# Antibody Fv designs against a Sphingomonas DUF433 domain-containing protein

Target, the DUF433 domain-containing protein: MTAPDRTPWDGIIVTDPDVCFGKVRIAGTRMYVDHLLEFIEYGGSIDSYLADYSHITRAQLQAALGFTRDLVAAKRNKLKGELRHG

Starting Fv, numbered sequentially along each chain: VH: QVQLQESGPGLVKPSETLSLTCTVSGGSIFFHLWSWVRQPPGKGLEWIGYIQPPRSSGYNPSLKSRLTISVDMSKSQFSLTLSSATAADTAVYYCARDNPSLNTPAVAYWGQGTLVTVSS VL: DIVMTQSPLSLPVTPGEPASISCRSSQSLLLDKDIYLLAWYLQKPGQSPQLLIYLASNRASGVPDRFSGSGSGTDFTLKISRVEAEDVGVYYCMQDLQDSYTFGQGTRLEIK

Structure prediction before any mutation:
């Protein structure tokens, strides 16, 4: 888990090394963030996901995507810093 | 109204590969977690593994080195192969639907089971 | 792997009497806060397993209210307030907290 200690995702996106082998998941479920991304990669849509998993809220899915976006942004900022020196 | 049906050979020779298919009807295979569970005659239940389409899977560590679970979305089927079969693999094999979310029962939809005997 | 241990393994019961089955896990089954990933199944003679209880205490659809589940942490109990003839079979607890799910050994309930 590389997310900041306190984020908008606190209490929504969780990980615990003793639960689900430490996979990043939606709190209260075994729904893994990386599986959601794979579902979308293979042509799934957020609307179809919500229709089939009606207990999952749009806010929870947006949190999973936002968490992922923040990880990507953190990686990009490191790369920008490196390019400035190069 | 999801229905699951196991199919495959009832007899497998030692050292050969045990192969089973589960056909899913009355619902989409794409959105759920699909499991195999087995039960040796007169003994308890043993979880084998799952696949969550398209590619996410988890395997029982004691079987992992011999085990493959795969899905065919176009046929609405998921399959089990267990290589190097031994008499210890003789069991009734069940396919089942698992739900990783908490709003529906966990493994609540089971096939009727099929006996596979590993014997010369 | 999480080891699930059931007690008793054999449970003869007089019809109309209560029954209680214990399940203990080798580690906590806590997912989050008050959520425990412990399920109970009944396998009647010649049938596939059927879900009775999920999340330690929730009855599955169609399960009579004489069945109840309780417990937390590592210790869980299935109770049948008044055993009926159709309750005969083998009861299993199961954890689904880890990607390597495990069952208890089973408890055979029989009518005396």
């Amino acid at each position: 888990m590389t997310a900041p200690d306190r984020t908008p995702w606190d209490g929504i996106i969780v990980t615990d090394p003793d639960v689900c082998f430490g996979k990043v998941r939606i709190a209260g479920t075994r729904m893994y963030v990386d599986h959601l991304l794979e579902f979308i990669e293979y042509g799934g849509s957020i609307d179809s996901y919500l229709a089939d998993y009606s207990h999952i809220t749009r806010a929870q899915l947006q949190a999973a995507l936002g968490f992922t976006r923040d990880l990507v942004a953190a990686k990009r900022n490191k790369l920008k810093g490196e390019l400035r020196h190069g | 109204q999801v229905q699951l049906q196991e199919s495959g050979p009832g007899l497998v020779k030692p050292s050969e590969t045990l192969s089973l298919t589960c056909t899913v009807s009355g619902g989409s295979i794409f959105f759920h977690l699909w499991s195999w569970v087995r039960q040796p005659p007169g003994k308890g239940l043993e979880w084998i593994g799952y696949i969550q389409p398209p590619r996410s899977s988890g395997y029982n560590p004691s079987l992992k080195s011999r085990l493959t679970i795969s899905v065919d979305m176009s046929k609405s089927q998921f399959s089990l192969t267990l290589s190097s079969a031994t008499a210890a693999d003789t069991a009734v094999y069940y396919c089942a639907r698992d739900n990783p979310s908490l709003n529906t029962p966990a493994v609540a939809y089971w096939g009727q089971g099929t006996l596979v005997t590993v014997s010369s | 792997d999480i080891v699930m241990t059931q007690s008793p393994l054999s449970l003869p019961v007089t019809p109309g009497e209560p029954a209680s089955i214990s399940c203990r896990s080798s580690q906590s089954l806590l997912l989050d806060k008050d959520i425990y990933l412990l399920a109970w199944y009944l396998q009647k003679p010649g049938q596939s397993p059927q879900l009775l209880i999920y999340l330690a205490s929730n009855r599955a659809s169609g399960v009579p209210d004489r069945f109840s589940g309780s417990g937390s942490g590592t210790d869980f109990t299935l109770k049948i307030s008044r055993v009926e003839a159709e309750d005969v079979g083998v009861y299993y607890c199961m954890q689904d907290l880890q990607d390597s799910y495990t069952f208890g050994q089973g408890t055979r309930l029989e009518i005396k």

All structures and effects described here came from computation, and none was measured experimentally.

## Contacts around target R25, R30 and E38

Round 1 combined heavy-chain S56→T with light-chain L31→F and was predicted to bind more weakly than the starting template. In the template, S56 in CDR-H2 hydrogen-bonded to target E38. L31 in CDR-L1 lay against target R25, G28 and T29, with a backbone hydrogen bond to R25. The variant could not be placed reliably, so its contacts were unknown.

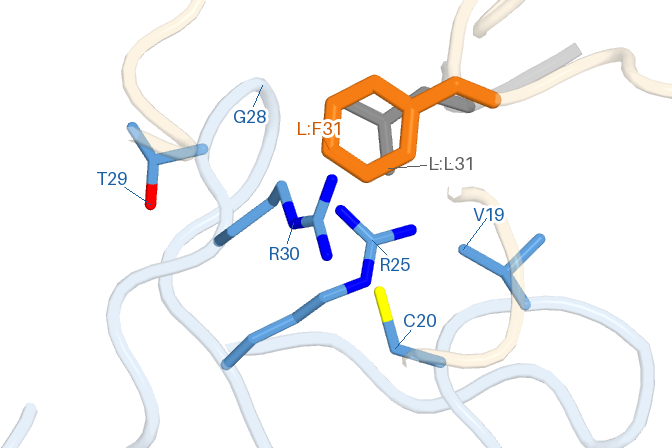
Light-chain L31→F near target R25, G28 and T29, with the old side chain gray, the new one orange and target residues blue. Only one of the repeated predictions is pictured each time, with dashes for its possible hydrogen bonds; the text follows the consensus of the predictions, so the two can differ.

In round 2, light-chain L31→W and D96→G gave a design predicted to bind far more weakly, again without a dependable model of the complex. Tryptophan may have been too bulky for the leucine's site, while glycine removed the CDR-L3 carboxylate that had paired with target R30.

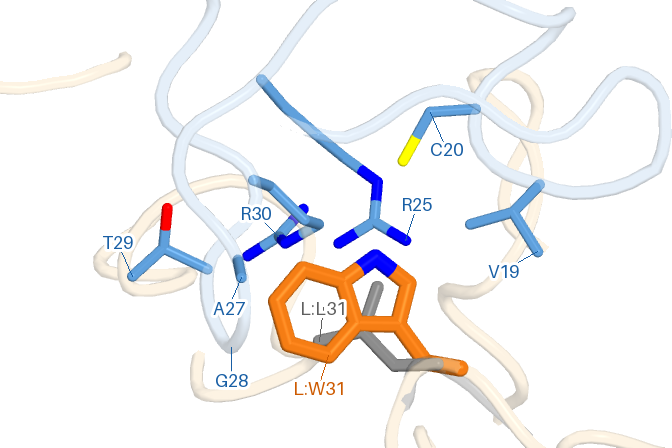
Light-chain L31→W near target R25, G28 and T29, with the variant laid onto the template's pose.

With heavy-chain P54→L and S56→Y and light-chain D99→E, round 3 was predicted to bind more weakly. P54 had rested on target E38 and Y42. D99 had contacted target F21, paired with K23 and hydrogen-bonded to Y32. All three replacements were larger, but the variant's position was too uncertain to show whether crowding was responsible.

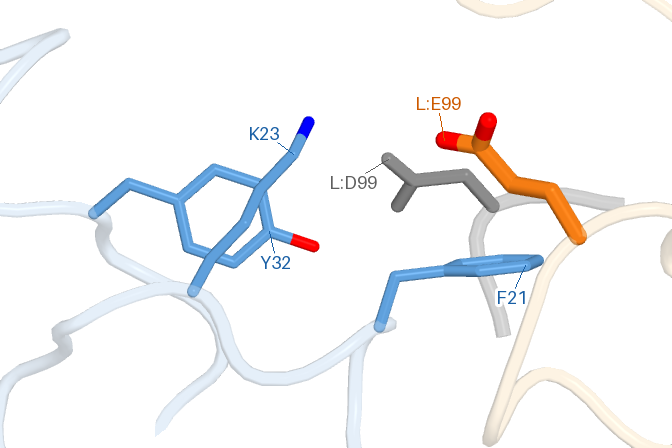
Light-chain D99→E near target F21, K23 and Y32, with the variant laid onto the template's pose.

Round 4 introduced heavy-chain P54→Q, N99→Q and P100→Q, and was predicted to bind far more weakly. N99 and P100 in CDR-H3 had made backbone hydrogen bonds to target R30, and P100 had also lain against R30 and M31. No reliable arrangement emerged. Removing two prolines may have loosened the loops that presented these contacts.

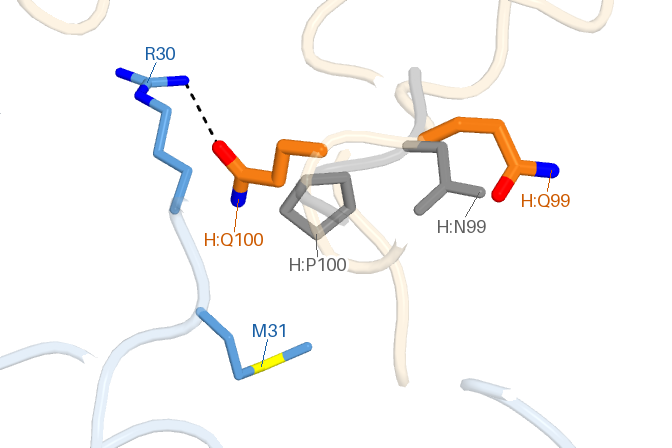
Heavy-chain P100→Q and N99→Q beside target R30 and M31.

## Heavy-chain CDR1 and CDR2

Heavy-chain F31→M and H32→K, in round 5, were predicted to make the Fv bind more tightly, and the variant became the template. F31 had contacted target F39 and D52. The flexible methionine reached H35, F39 and Y49 and kept the backbone hydrogen bond to Y53. H32 had only grazed target D52 and Y53, whereas the longer, positively charged lysine formed a salt bridge with D52. Either change could have supplied the gain.

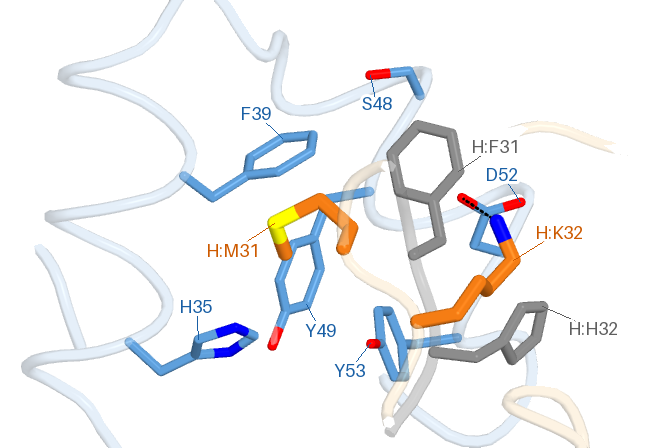
Heavy-chain F31→M and H32→K among target H35, F39, Y49, D52 and Y53.

Round 6, heavy-chain S56→T with light-chain I35→P, was predicted to bind more weakly. Serine and threonine both made only marginal contact with target E38 here. Proline gave up the isoleucine's contact with target G28, and nearby light-chain L31 lost its hold on target R25, suggesting a disturbed CDR-L1.

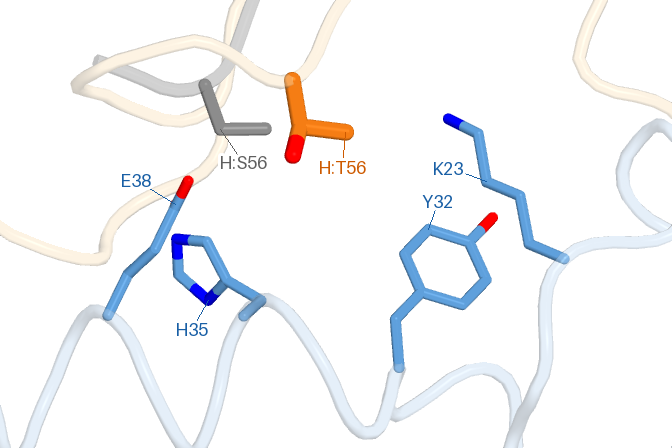
Heavy-chain S56→T near target H35 and E38.

The round 7 design, with heavy-chain P53→S and P105→A, was predicted to bind more tightly and replaced the template. P53 by then had no consistent target contact. Serine, which adds a hydroxyl, hydrogen-bonded to target E38 and lay against Y42. Alanine at 105 preserved the proline's contact with target R30, and light-chain D96 regained its salt bridge to that arginine. The new bond to E38 was a plausible contributor, although neither change was tested alone.

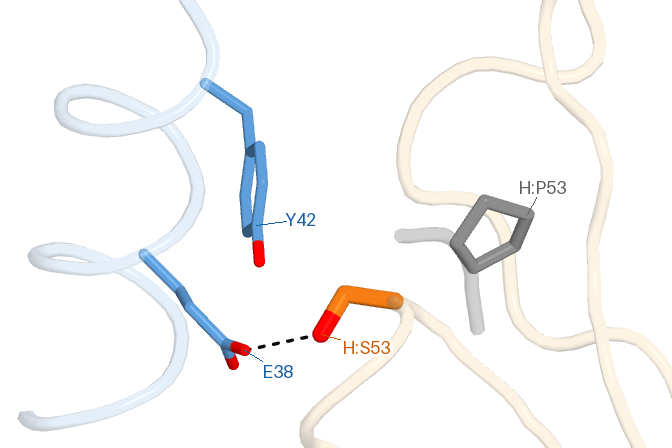
Heavy-chain P53→S beside target E38 and Y42.

## Heavy-chain CDR3 and the light-chain loops

Round 8 paired heavy-chain S101→A with light-chain L37→E and was predicted to bind about equally well, so neither was kept. Alanine, like serine, only brushed target D52, S54 and H55. Glutamate lay against target R30 as leucine had, but formed no salt bridge despite its complementary charge.

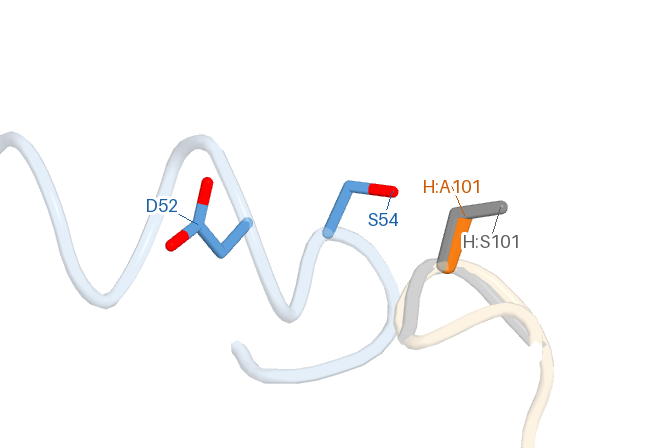
Heavy-chain S101→A near target D52 and S54.

Heavy-chain S101→A returned in round 9 with light-chain Y36→H, leaving predicted binding essentially unchanged and the template in place. Position 101 remained peripheral, and neither residue at light-chain 36 engaged the target consistently.

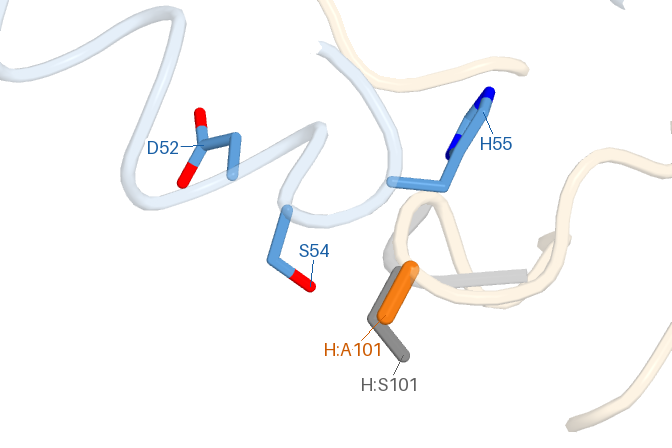
Heavy-chain S101→A near target D52, S54 and H55.

In round 10, the variant carrying light-chain L31→V and D32→N was predicted to bind far more weakly. The shorter valine lost the leucine's close fit against target R25, G28 and T29. Asparagine still touched G28, but lacked the aspartate's salt bridge to R25 and its hydrogen bond to the G28 backbone. Losing both contacts to R25 together probably accounted for much of the drop.

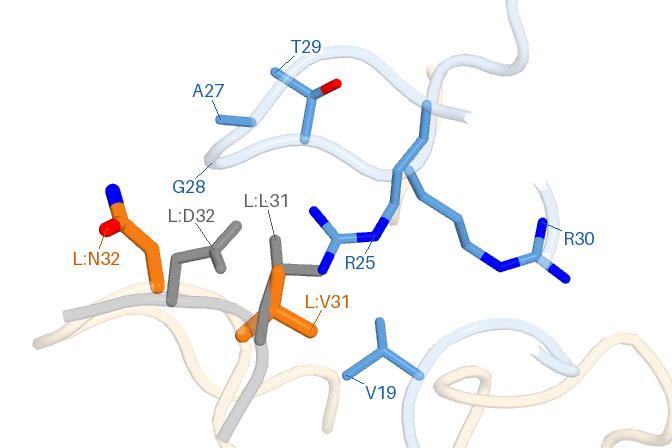
Light-chain L31→V and D32→N beside target R25, G28 and T29.

Light-chain L37→M and D99→N made little difference to predicted binding in round 11 and were not retained. Methionine took over the contact with target R30. Asparagine gave up salt bridges to target K23 and R30, but hydrogen-bonded to R30 and Y32 and stayed against F21 and Y32. Light-chain D96 also lost its salt bridge to R30. Shape and hydrogen bonding thus appeared to matter more than charge at position 99.

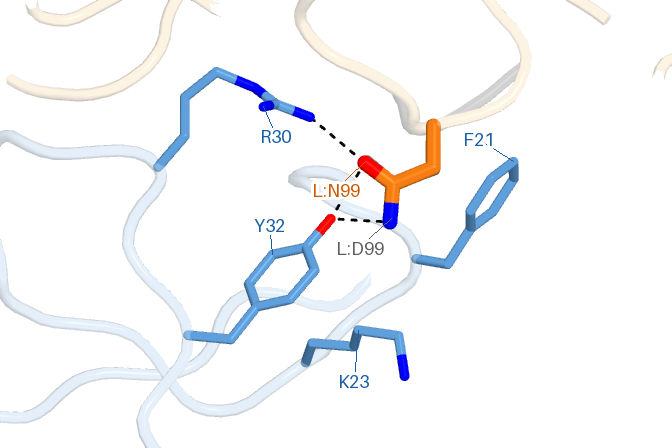
Light-chain D99→N among target F21, K23, R30 and Y32.

## The target's H35–Y42 helix and V19–R30 loops

Round 12 brought heavy-chain S53→Y and light-chain D96→Q, and was predicted to bind more weakly. Tyrosine lay against target E38 and Y42 but did not reproduce the serine's hydrogen bond to E38. Neutral glutamine kept the backbone bond to target R30 without the salt bridge. That bridge had also disappeared in round 11 at no net cost, so its loss alone was an unconvincing explanation.

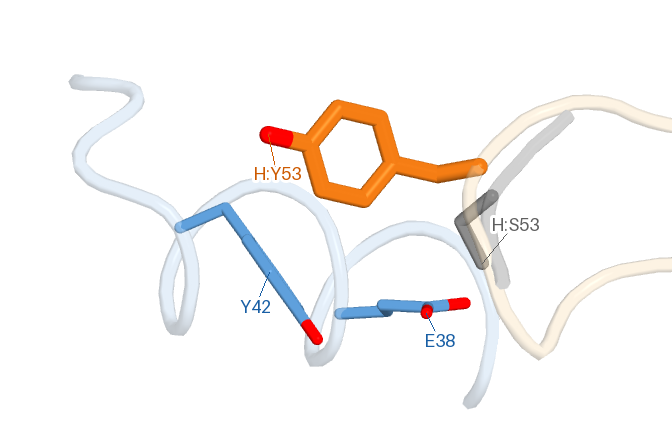
Heavy-chain S53→Y beside target E38 and Y42.

With heavy-chain P54→G and light-chain L31→Q, the round 13 design was predicted to bind more weakly. Glycine lost the proline ring's packing on target Y42, and neighboring heavy-chain S53 no longer bonded to target E38. Glutamine contacted target T29 and hydrogen-bonded to its backbone but left R25 and G28, apparently a poor exchange for the leucine's broader nonpolar contact.

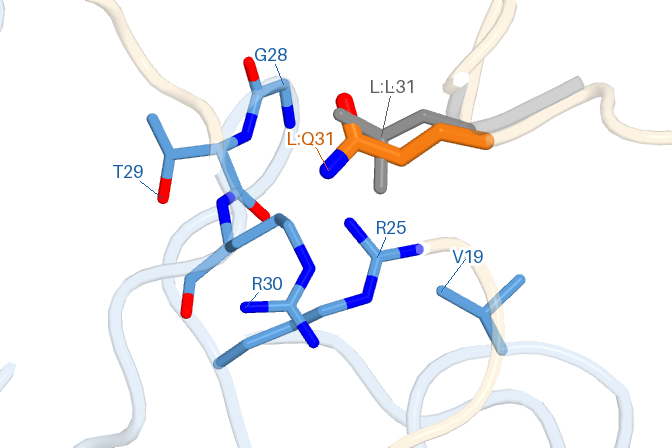
Light-chain L31→Q near target R25, G28 and T29.

Round 14 combined heavy-chain L102→F with light-chain I35→Y and L97→V, and was predicted to bind more weakly. L102 had skimmed target H55 and I35 had touched G28, but neither aromatic replacement found a lasting contact. Valine at 97 kept the backbone hydrogen bond to target C20 yet seemed too short to pack against V19.

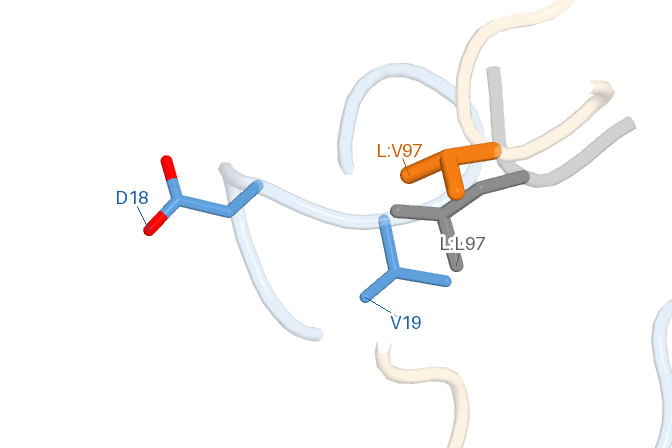
Light-chain L97→V near target D18 and V19.

Heavy-chain Q52→Y and S101→A with light-chain Y36→H, in round 15, gave a design predicted to bind more tightly, which became the template. Q52 had hydrogen-bonded to target H35. Tyrosine both packed against that histidine and bonded to its backbone. A101 now made a backbone hydrogen bond with target D52, heavy-chain S56 bonded to target E38, and light-chain H36 remained uninvolved. The other two changes had been neutral together in round 9, which pointed to Q52→Y as the source of the gain, at least in their company.

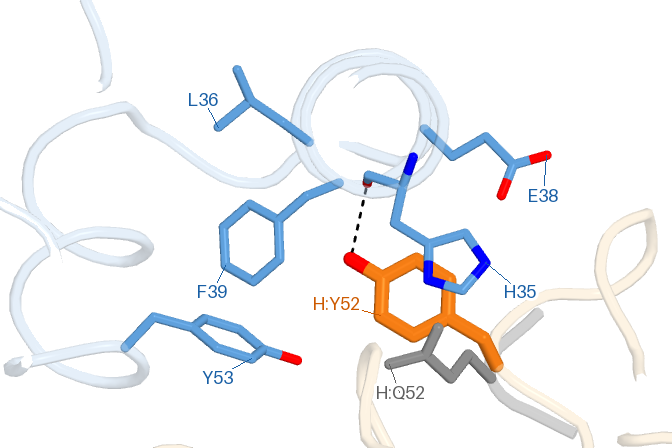
Heavy-chain Q52→Y near target H35, L36, E38 and F39.

In round 16, heavy-chain F30→L and P100→D yielded a variant predicted to bind more weakly. The phenylalanine ring had spanned target F39, Y42 and G44, whereas leucine reached only F39. P100 had by then settled against target D52 and Y53, with a backbone bond to H55. Aspartate kept only a faint contact with Y53, perhaps because its charge was unwelcome near D52.

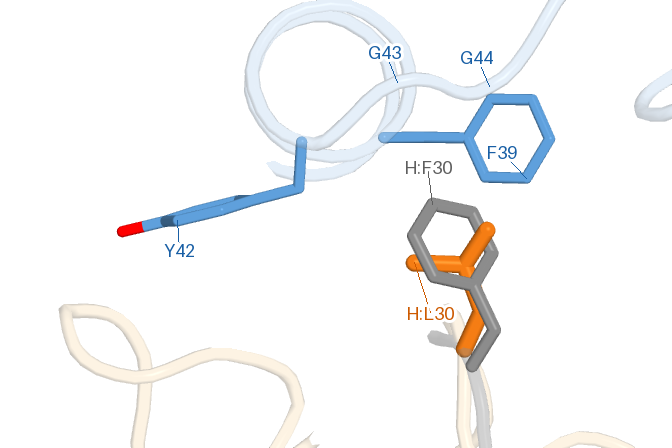
Heavy-chain F30→L beside target F39, Y42 and G44.

Round 17, with heavy-chain Y50→R and light-chain L31→R and L97→F, was predicted to bind more weakly. Arginine at 50 lost the tyrosine's contact with target H35. Arginine at 31 gained a salt bridge to target D16 but placed its positive charge close to R25, possibly offsetting the benefit. Phenylalanine at 97 scarcely reached target V19 and lost the backbone bond to C20.

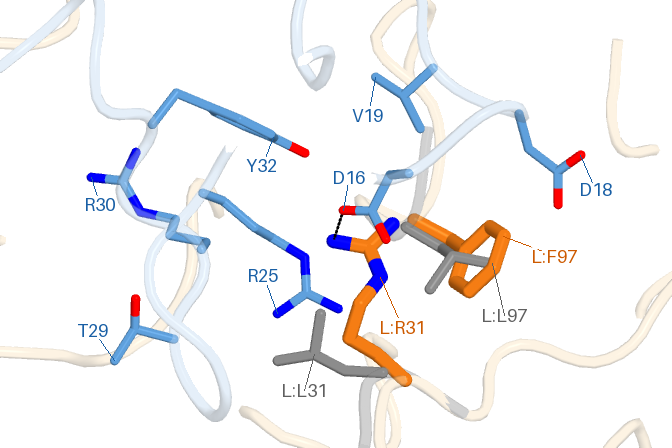
Light-chain L31→R and L97→F near target D16, V19 and R25.

## The assembled interface

The round 15 design was the best overall. It carried heavy-chain F31→M, H32→K, Q52→Y, P53→S, S101→A and P105→A, plus light-chain Y36→H. Its interface was modelled with confidence, and it was predicted to bind far more tightly than the starting Fv.

Final sequences: VH: QVQLQESGPGLVKPSETLSLTCTVSGGSIFMKLWSWVRQPPGKGLEWIGYIYSPRSSGYNPSLKSRLTISVDMSKSQFSLTLSSATAADTAVYYCARDNPALNTAAVAYWGQGTLVTVSS VL: DIVMTQSPLSLPVTPGEPASISCRSSQSLLLDKDIHLLAWYLQKPGQSPQLLIYLASNRASGVPDRFSGSGSGTDFTLKISRVEAEDVGVYYCMQDLQDSYTFGQGTRLEIK

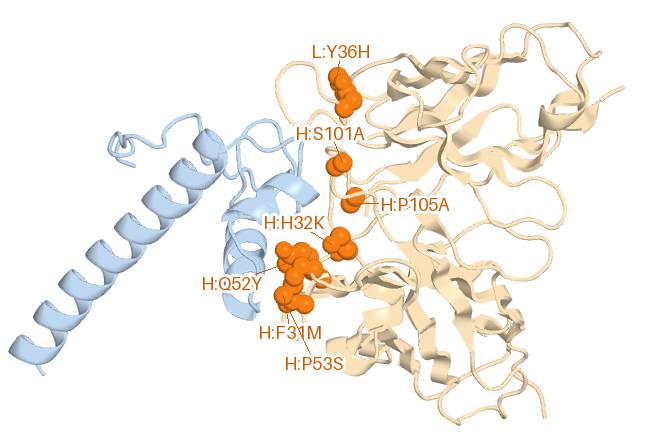
The final complex, with the target pale blue, the binder pale orange and side chains that differ from the start as orange spheres.

On the target's helical face, the predictions favored heavy-chain aromatics, with F30 across F39 and Y42 and with Y50 and Y52 against H35. Flexible M31 and compact P54 added nonpolar contact. Target E38 suited small hydroxyl donors at heavy-chain 53 and 56, while target D52 and E41 were matched by the positive charges of K32 and R55. Proline was favored at heavy-chain 100, against target D52 and Y53.

On the target's loops, the predictions favored light-chain leucines at 31 and 97, against R25 and T29 and against V19 respectively, with acidic D32 paired to R25. Light-chain D96 and D99 met target R30, although neutral asparagine was tolerated at 99. Light-chain 36 and 37 also accepted the replacements tried.

Because changes came in groups, the cautions apply to combinations. The predictions disfavored designs that replaced light-chain L31, I35, D96 or L97, or heavy-chain P54, S56 or P100. They also argued against shrinking the aromatic contact on target F39 and Y42, and against placing like charges beside target R25 or D52.